# Nanobody variants against Brucesealvirus SpoVG

Target, the SpoVG protein from Brucesealvirus: MNITSVRVGIIPNPKNSIVGMATIEIDKCLVLSSMKIVEGKNGLFVSMPSMKGKDKEGKDGYRDVFYFMDKSKIDKLNEVIIAEYIKKSGESMEPVSDGDIPF

Starting nanobody (VHH): EVQLLESGGGEVQPGGSLRLSCAASGFTVSLATMSWYRQAPGKQREWVSTILPEGDILYAESVKGRFTISRDNAKNTLYLQMSSLRAEDTAVYYCAKRRRVKESTSSVSYWYWGQGTLVTVKP

The predicted pose of the binder on its target:
Amino acid sequence: MNITSVRVGIIPNPKNSIVGMATIEIDKCLVLSSMKIVEGKNGLFVSMPSMKGKDKEGKDGYRDVFYFMDKSKIDKLNEVIIAEYIKKSGESMEPVSDGDIPF
Amino acid sequence: EVQLLESGGGEVQPGGSLRLSCAASGFTVSLATMSWYRQAPGKQREWVSTILPEGDILYAESVKGRFTISRDNAKNTLYLQMSSLRAEDTAVYYCAKRRRVKESTSSVSYWYWGQGTLVTVKP
């Protein structure tokens, strides 16, 4: 499995802990979208898209739309997305007026 | 108030080493996402390395294996150990702290920036 493209969208003035969105392309044949970049108490992490539904116990909750079964693949995906977010958020930025931050 | 003060820049021969320091105040370094960026004259600012609060470390490909980011929590200081320096590493190096969502009331940047410290690798 090879990540063949990474695109990150930065939320310029976030109102909650979601600070960005990510889309990846795998093996030039699969696009995974709607991943969120989240500011947690222990730093940035990637959250998979989820849907409302019943959990395994039949209670209302959320289930991931897709997930990776291999931790090394999850770790690699997180690394690539978070690095791109950090890079993009700092390379083009100087102190600017409110509302002028590109996406 | 967040303050970031870089030091340790200077002139060095190719293949040499330098350690940059960033003394921080107004926040706890170990609880923040901390980065180094650099900007060569006439070029766009370039990401170098990041350390996350839990200790996960990220490097730009151009510096991987040569640079080491670290922090000293007792001194509230971020470091960049640079080794095997090359002419293309010549730049002003900036310490940066990621701005948290709750710190953003009328912010115009995603990062707090230091003043920078100049590293010159002589040809």

All structures and effects described here are computed predictions, untested by experiment. Numbering runs sequentially along each chain and follows no antibody scheme.

The site combined a target helix, spanning roughly E79 to E91, with neighbouring strands and loops. The nanobody's framework residues Y37, W47 and W113 lay against the helix, as did T50 and L58 of CDR2 and W111 of CDR3. CDR2 also reached the target loop at N42, while CDR3 extended across target I10, P12, P14 and E39. Each design was built on the best one so far, called the reference, and compared with it.

## 1. Positions 104 and 107

Mutating S to L at position 104 and S to G at position 107 improved the modelled interface. Neither CDR3 serine had held a steady contact. L104 now packed against target P14, and G107 grazed target P95. Covering the proline ring with a nonpolar side chain may have helped, though the mutations were not tested separately. Both were carried forward.

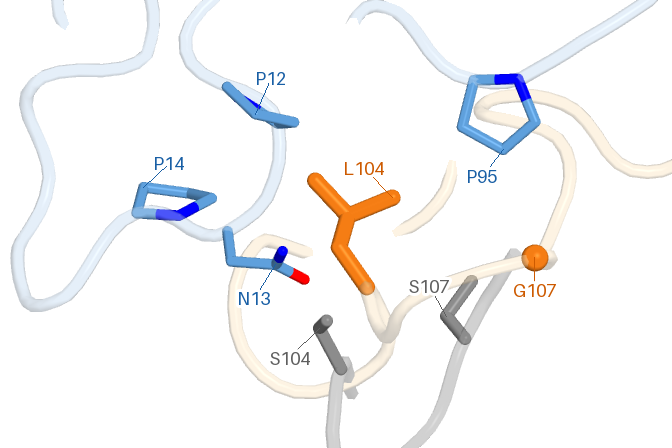
S to L at 104 and S to G at 107 near target P14 and P95, with old side chains gray, new ones orange and target residues blue. These views use one predicted model apiece and draw its polar contacts as dashes; only those that persist from model to model count as bonds in the text.

## 2. Positions 52, 58 and 99

With L to D at position 52, L to T at position 58 and R to K at position 99, predicted affinity decreased sharply, and no reliable binding pose emerged. In CDR2, L58 had rested on target E79, I82 and A83, and L52 had brushed target I86. More polar replacements probably suited this largely nonpolar helix face poorly.

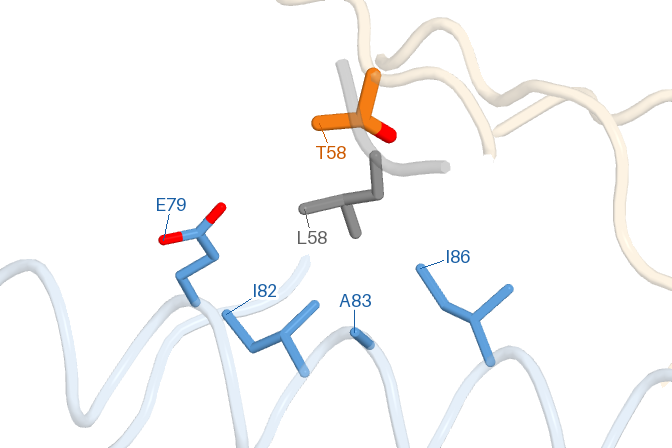
L to T at 58 beside target E79, I82, A83 and I86.

## 3. Positions 35, 99 and 104

The combination of S to N at position 35, R to Y at position 99 and L to M at position 104 was predicted to be very harmful. The nanobody could not be placed with confidence. Its S35, in CDR1, had only grazed target I86, and its R99 target E39, while methionine kept position 104 nonpolar. These contacts did not explain so large a loss.

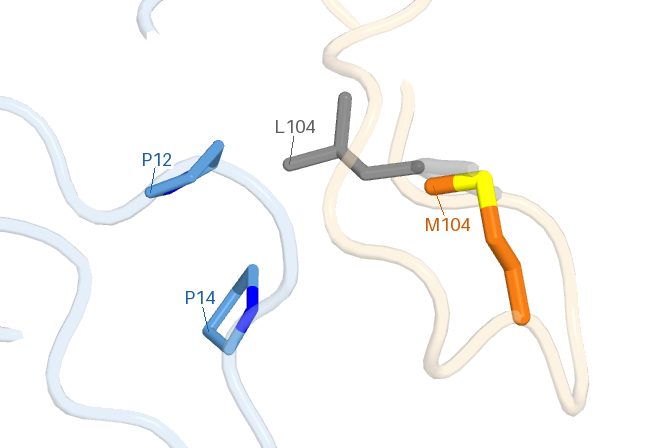
L to M at 104, overlaid on the reference pose near target P12 and P14.

## 4. Positions 99 and 111

After mutation of R to H at position 99 and W to Y at position 111, the modelled interface deteriorated severely, leaving the pose uncertain. Binder W111 had covered target I86 and hydrogen-bonded to target S89. Tyrosine may have been unable to match the indole's breadth and bonding geometry, although the histidine could also have contributed.

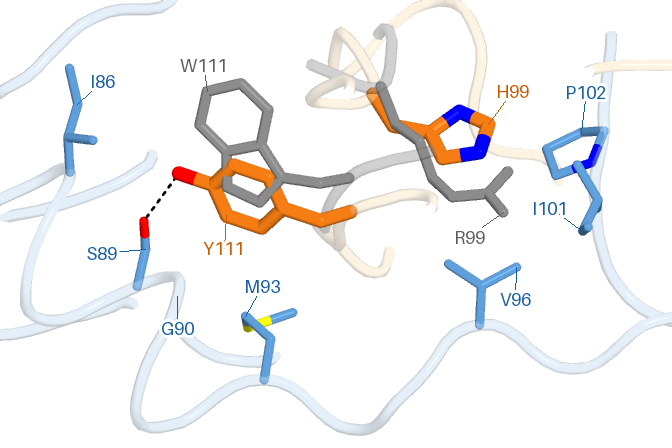
W to Y at 111 and R to H at 99, with target I86, S89 and G90.

## 5. Positions 98 and 111

Changing R to W at position 98 and W to N at position 111 was expected to reduce affinity greatly. No dependable pose was found. Both CDR3 residues had held the target helix, R98 by packing and hydrogen bonding with Y85, and W111 through I86 and S89. Asparagine offers little nonpolar surface, and a rigid tryptophan at 98 may have fitted poorly.

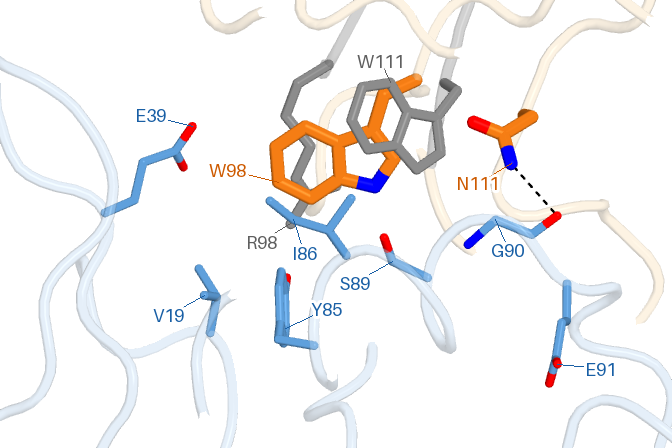
R to W at 98 and W to N at 111, with target E39, Y85, I86 and S89.

## 6. Positions 101 and 110

This design mutated V to A at position 101 and Y to K at position 110, and predicted affinity decreased steeply. Binder A101 kept the backbone hydrogen bond to target E39 but lost valine's packing on P14 and E39. Binder K110 still touched target S89 and hydrogen-bonded to the P12 backbone, yet gave up I10 and V96. The backbone hydrogen bond from binder W47 to target E91 also disappeared. The new polar contact apparently could not offset these losses.

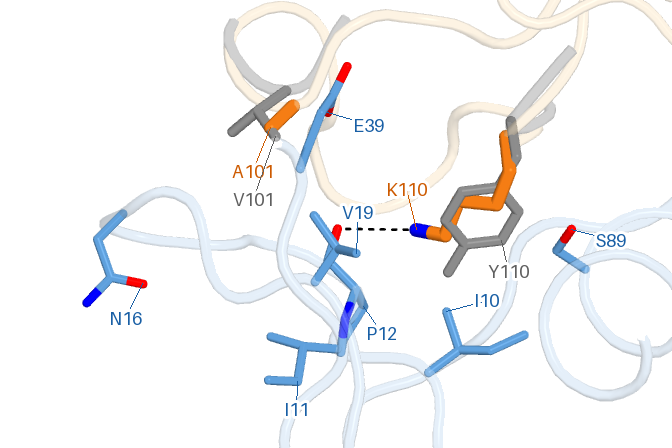
Y to K at 110 and V to A at 101, with target I10, P12, E39 and S89.

## 7. Positions 107 and 110

Together, G to P at position 107 and Y to D at position 110 were predicted to be highly harmful. The complex could not be modelled reliably. Aspartate put a short, charged group where the ring had met target I10, S89 and V96, probably a poor match, while proline may have restricted the CDR3 backbone.

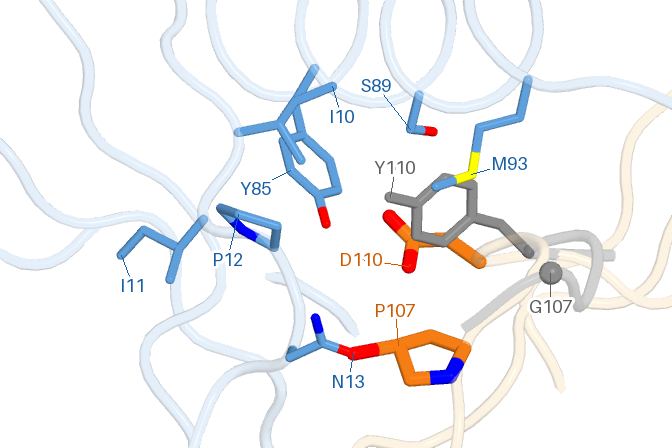
Y to D at 110 and G to P at 107, with target I10, P12 and S89.

## 8. Positions 58, 107 and 111

With L to N at position 58, G to I at position 107 and W to T at position 111, the modelled interface deteriorated greatly, and the pose became doubtful. Binder L58 and W111 had covered separate stretches of the target helix, so polar replacements plausibly weakened both. Isoleucine may also have stiffened the loop.

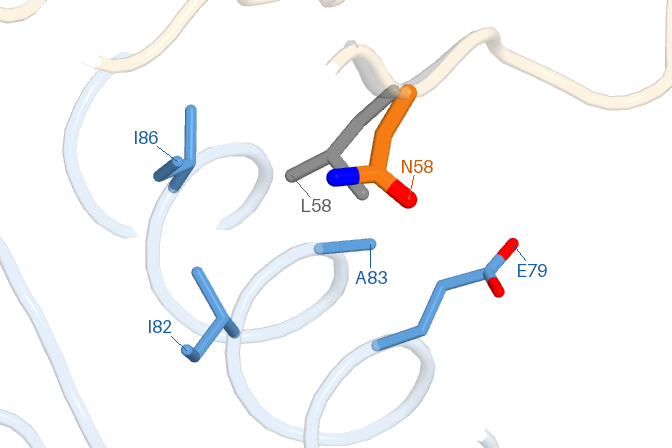
L to N at 58, overlaid on the reference pose beside target E79, I82 and A83.

## 9. Positions 100, 101 and 104

Mutating R to E at position 100, V to D at position 101 and L to Q at position 104 was expected to reduce affinity sharply. There was no trustworthy pose. Binder R100 and V101 had lain beside target E39, which would likely repel two new acids. Both nonpolar side chains that had covered target P14 were also gone.

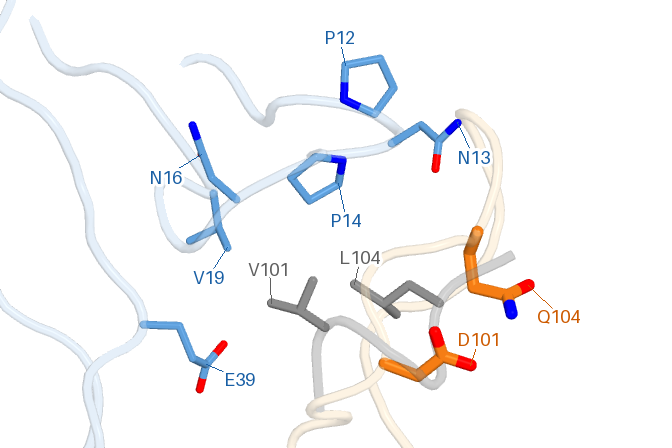
V to D at 101 and L to Q at 104, with target P14, V19 and E39.

## 10. Positions 54 and 111

Pairing E to N at position 54 with W to R at position 111 greatly decreased predicted affinity and left the binding mode unresolved. Binder E54 had leaned on target N42. At 111, a flexible, charged arginine was probably a poor substitute for the ring over target I86, though its effect was not isolated.

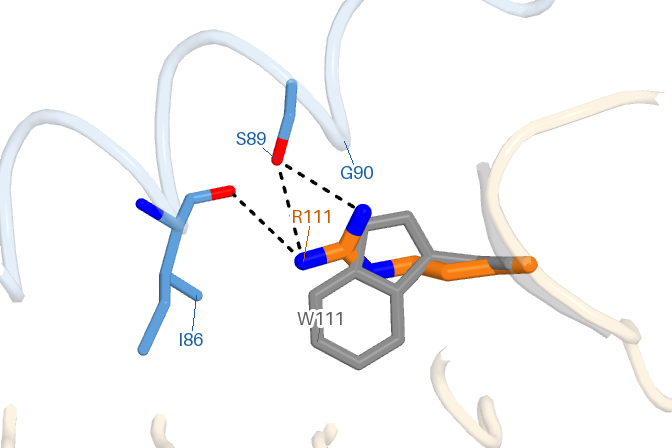
W to R at 111 beside target I86, S89 and G90.

## 11. Positions 35, 105 and 110

The mutations S to E at position 35, T to R at position 105 and Y to I at position 110 were predicted to be strongly harmful. No convincing pose emerged. Binder S35 and T105 had only skimmed target I86 and N13, respectively. Glutamate may have buried a charge near the helix, and isoleucine, although hydrophobic, lacks tyrosine's reach and flat face.

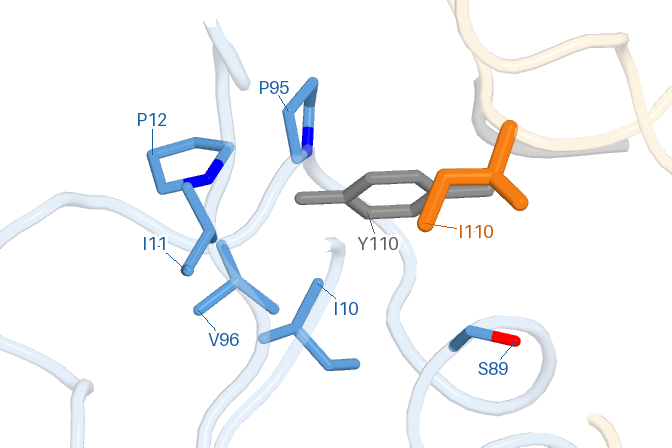
Y to I at 110, overlaid on the reference pose near target I10, P12, S89 and V96.

## 12. Positions 101 and 110

On changing V to D at position 101 and Y to K at position 110, the modelled interface deteriorated badly. The nanobody's placement was uncertain. Charges replaced two side chains that had packed on target P14, I10 and V96, and the aspartate would probably have faced the like charge of target E39.

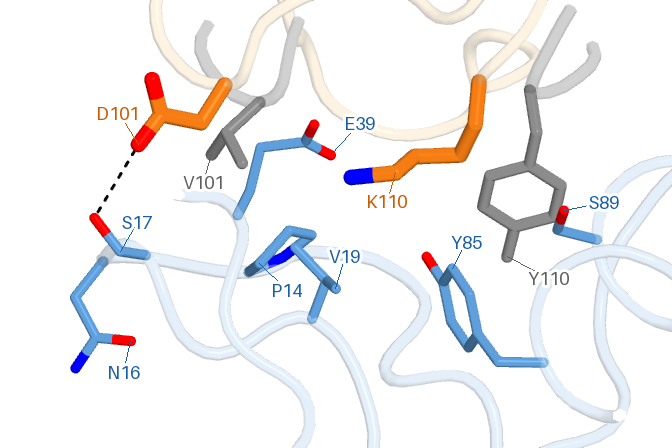
Y to K at 110 and V to D at 101, with target P14, E39 and S89.

## 13. Positions 50, 101 and 105

With T to L at position 50, V to S at position 101 and T to S at position 105, predicted affinity decreased greatly. No pose could be assigned confidently. Binder T50 had already sat against target I86, so leucine may have crowded it, while serine at 101 offered less nonpolar surface to target P14.

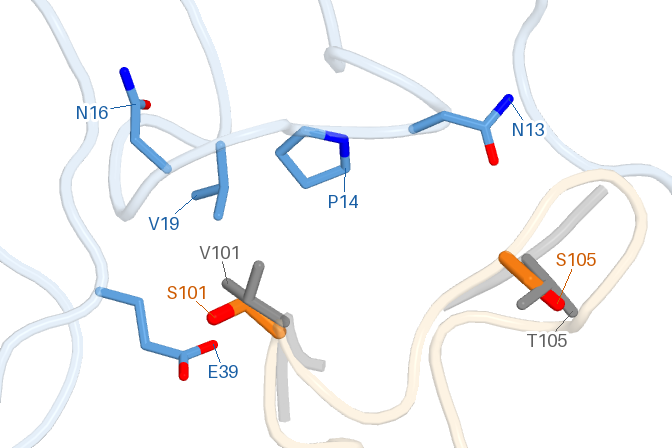
V to S at 101 and T to S at 105, overlaid on the reference pose near target N13, P14 and E39.

## 14. Positions 54, 104 and 110

Combining E to V at position 54, L to Y at position 104 and Y to D at position 110 was expected to reduce affinity severely. Binder Y104 still packed against target P14. However, V54 only grazed target N42, and D110 made just glancing contact with target I10, Y85 and S89. The lost packing pointed to positions 110 and 54 as the likelier causes.

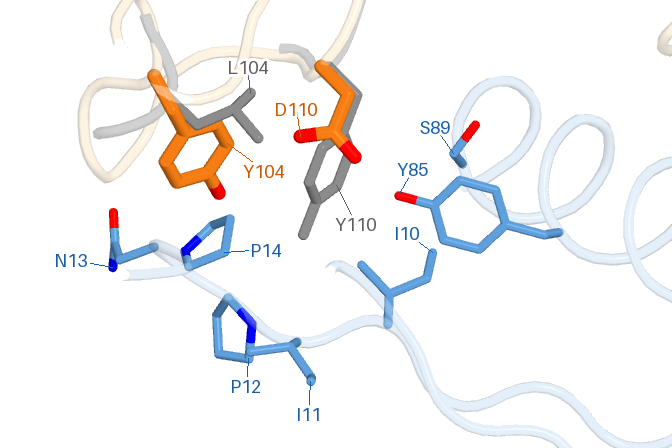
Y to D at 110 and L to Y at 104, with target I10, P14, Y85 and S89.

## 15. Positions 50 and 101

Mutation of T to I at position 50 and V to Y at position 101 was predicted to be very harmful, and gave no reliable complex. Both enlarged side chains that were already in contact, T50 with target I86 and V101 with target P14 and E39. One or both may have had too little room.

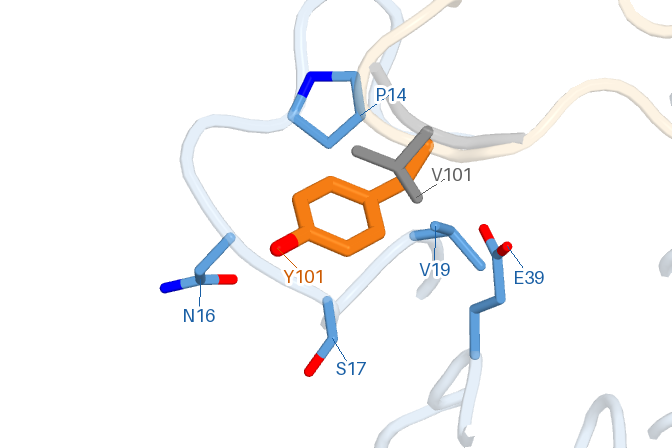
V to Y at 101 beside target P14, N16, V19 and E39.

## 16. Positions 100, 106 and 110

After R to S at position 100, S to T at position 106 and Y to F at position 110, the modelled interface deteriorated. Binder S100 lost a light contact with target E39, and T106 just reached target N13. F110 kept target I10 and S89 but exchanged V96 for P12, and binder W47 lost its backbone hydrogen bond to target E91. Removing a positive charge near E39 may have contributed.

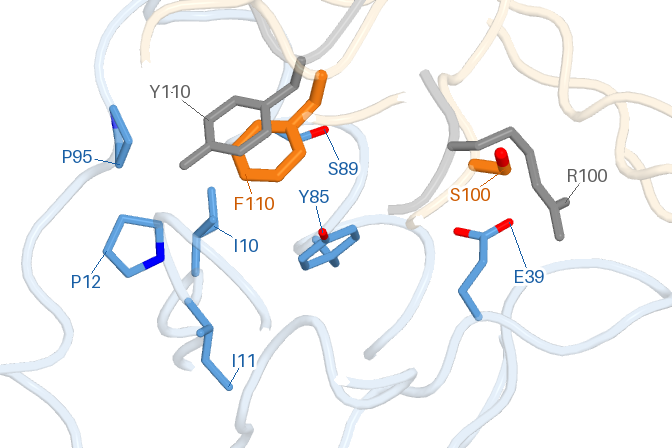
Y to F at 110 and R to S at 100, with target I10, P12, E39 and S89.

## 17. Positions 56 and 105

With D to L at position 56 and T to R at position 105, predicted affinity increased. Binder D56 had made no lasting contact, whereas L56 packed against target E79, and binder L52 gained packing on target L44. Leucine plausibly removed repulsion between acids while covering the glutamate's aliphatic stem. Position 105 traded a faint contact with target N13 for one with V96. Both mutations entered the reference, their separate shares unknown.

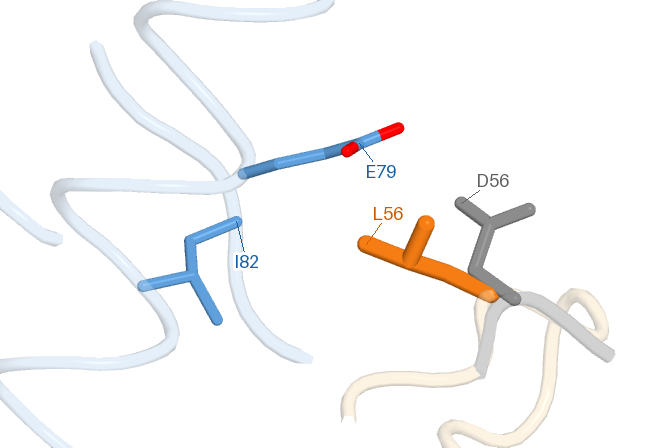
D to L at 56 beside target E79 and I82.

## 18. Positions 54, 98 and 110

Changing E to N at position 54, R to L at position 98 and Y to F at position 110 was expected to enhance affinity. Binder N54 formed a backbone-to-backbone hydrogen bond with target N42, which E54 had only brushed in the reference. L98 gave up arginine's hydrogen bond and packing with target Y85 to rest on target L44. F110 lost a hydrogen bond to the target P12 backbone but kept I10, P12 and V96 and added S89, against which binder W111 now also packed.

Better nonpolar packing may have outweighed the lost bonds. N54 and F110 had each appeared in a poorer design, so neither could be credited alone. All three mutations were kept.

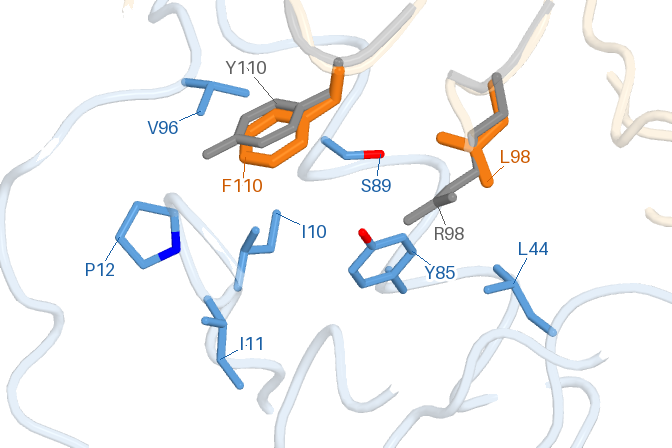
Y to F at 110 and R to L at 98, with target I10, P12, L44, Y85 and V96.

## The resulting nanobody

Design 18 was the best overall, with a confidently modelled interface and predicted affinity far above that of the start. It carried the mutations of designs 1, 17 and 18.

Final sequence: EVQLLESGGGEVQPGGSLRLSCAASGFTVSLATMSWYRQAPGKQREWVSTILPNGLILYAESVKGRFTISRDNAKNTLYLQMSSLRAEDTAVYYCAKLRRVKELRSGVSFWYWGQGTLVTVKP

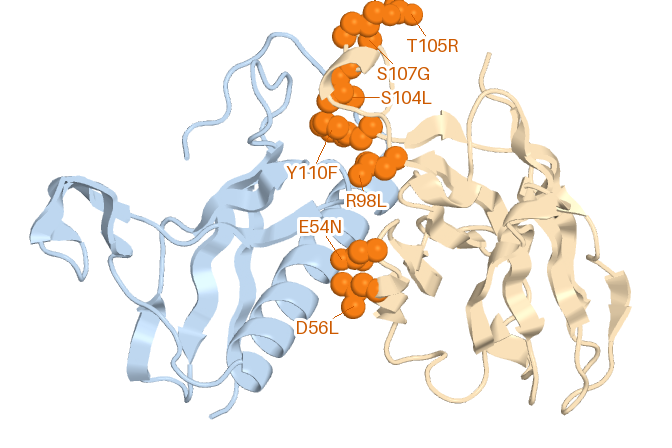
The whole final complex, with the target pale blue, the binder pale orange and side chains that differ from the start as orange spheres.

## What SpoVG wants from a binder

The predictions favored broad, mostly nonpolar coverage of the target helix by binder Y37, W47, T50, L56, L58, W111 and W113. Tryptophan at 111 supplied both packing on target I86 and a hydrogen bond to S89. Binder leucines at 52 and 98 covered target L44.

Elsewhere in CDR3, they favored an aromatic ring at 110 against target I10, P12 and V96, a compact valine at 101 against target P14 and E39, and leucine at 104 over P14. Hydrogen bonds from the binder backbone completed the modelled interface, joining W47 to target E91, N54 to target N42, V101 to target E39, and G107 and V108 to target V96.

The predictions disfavored designs that replaced binder W111 or V101, removed the ring at 110, enlarged T50, made position 58 polar or placed acids near target E39. Designs altering binder R99 also fared poorly, despite its minimal contact. Because every mutation came with others, these preferences remain inferences from combinations.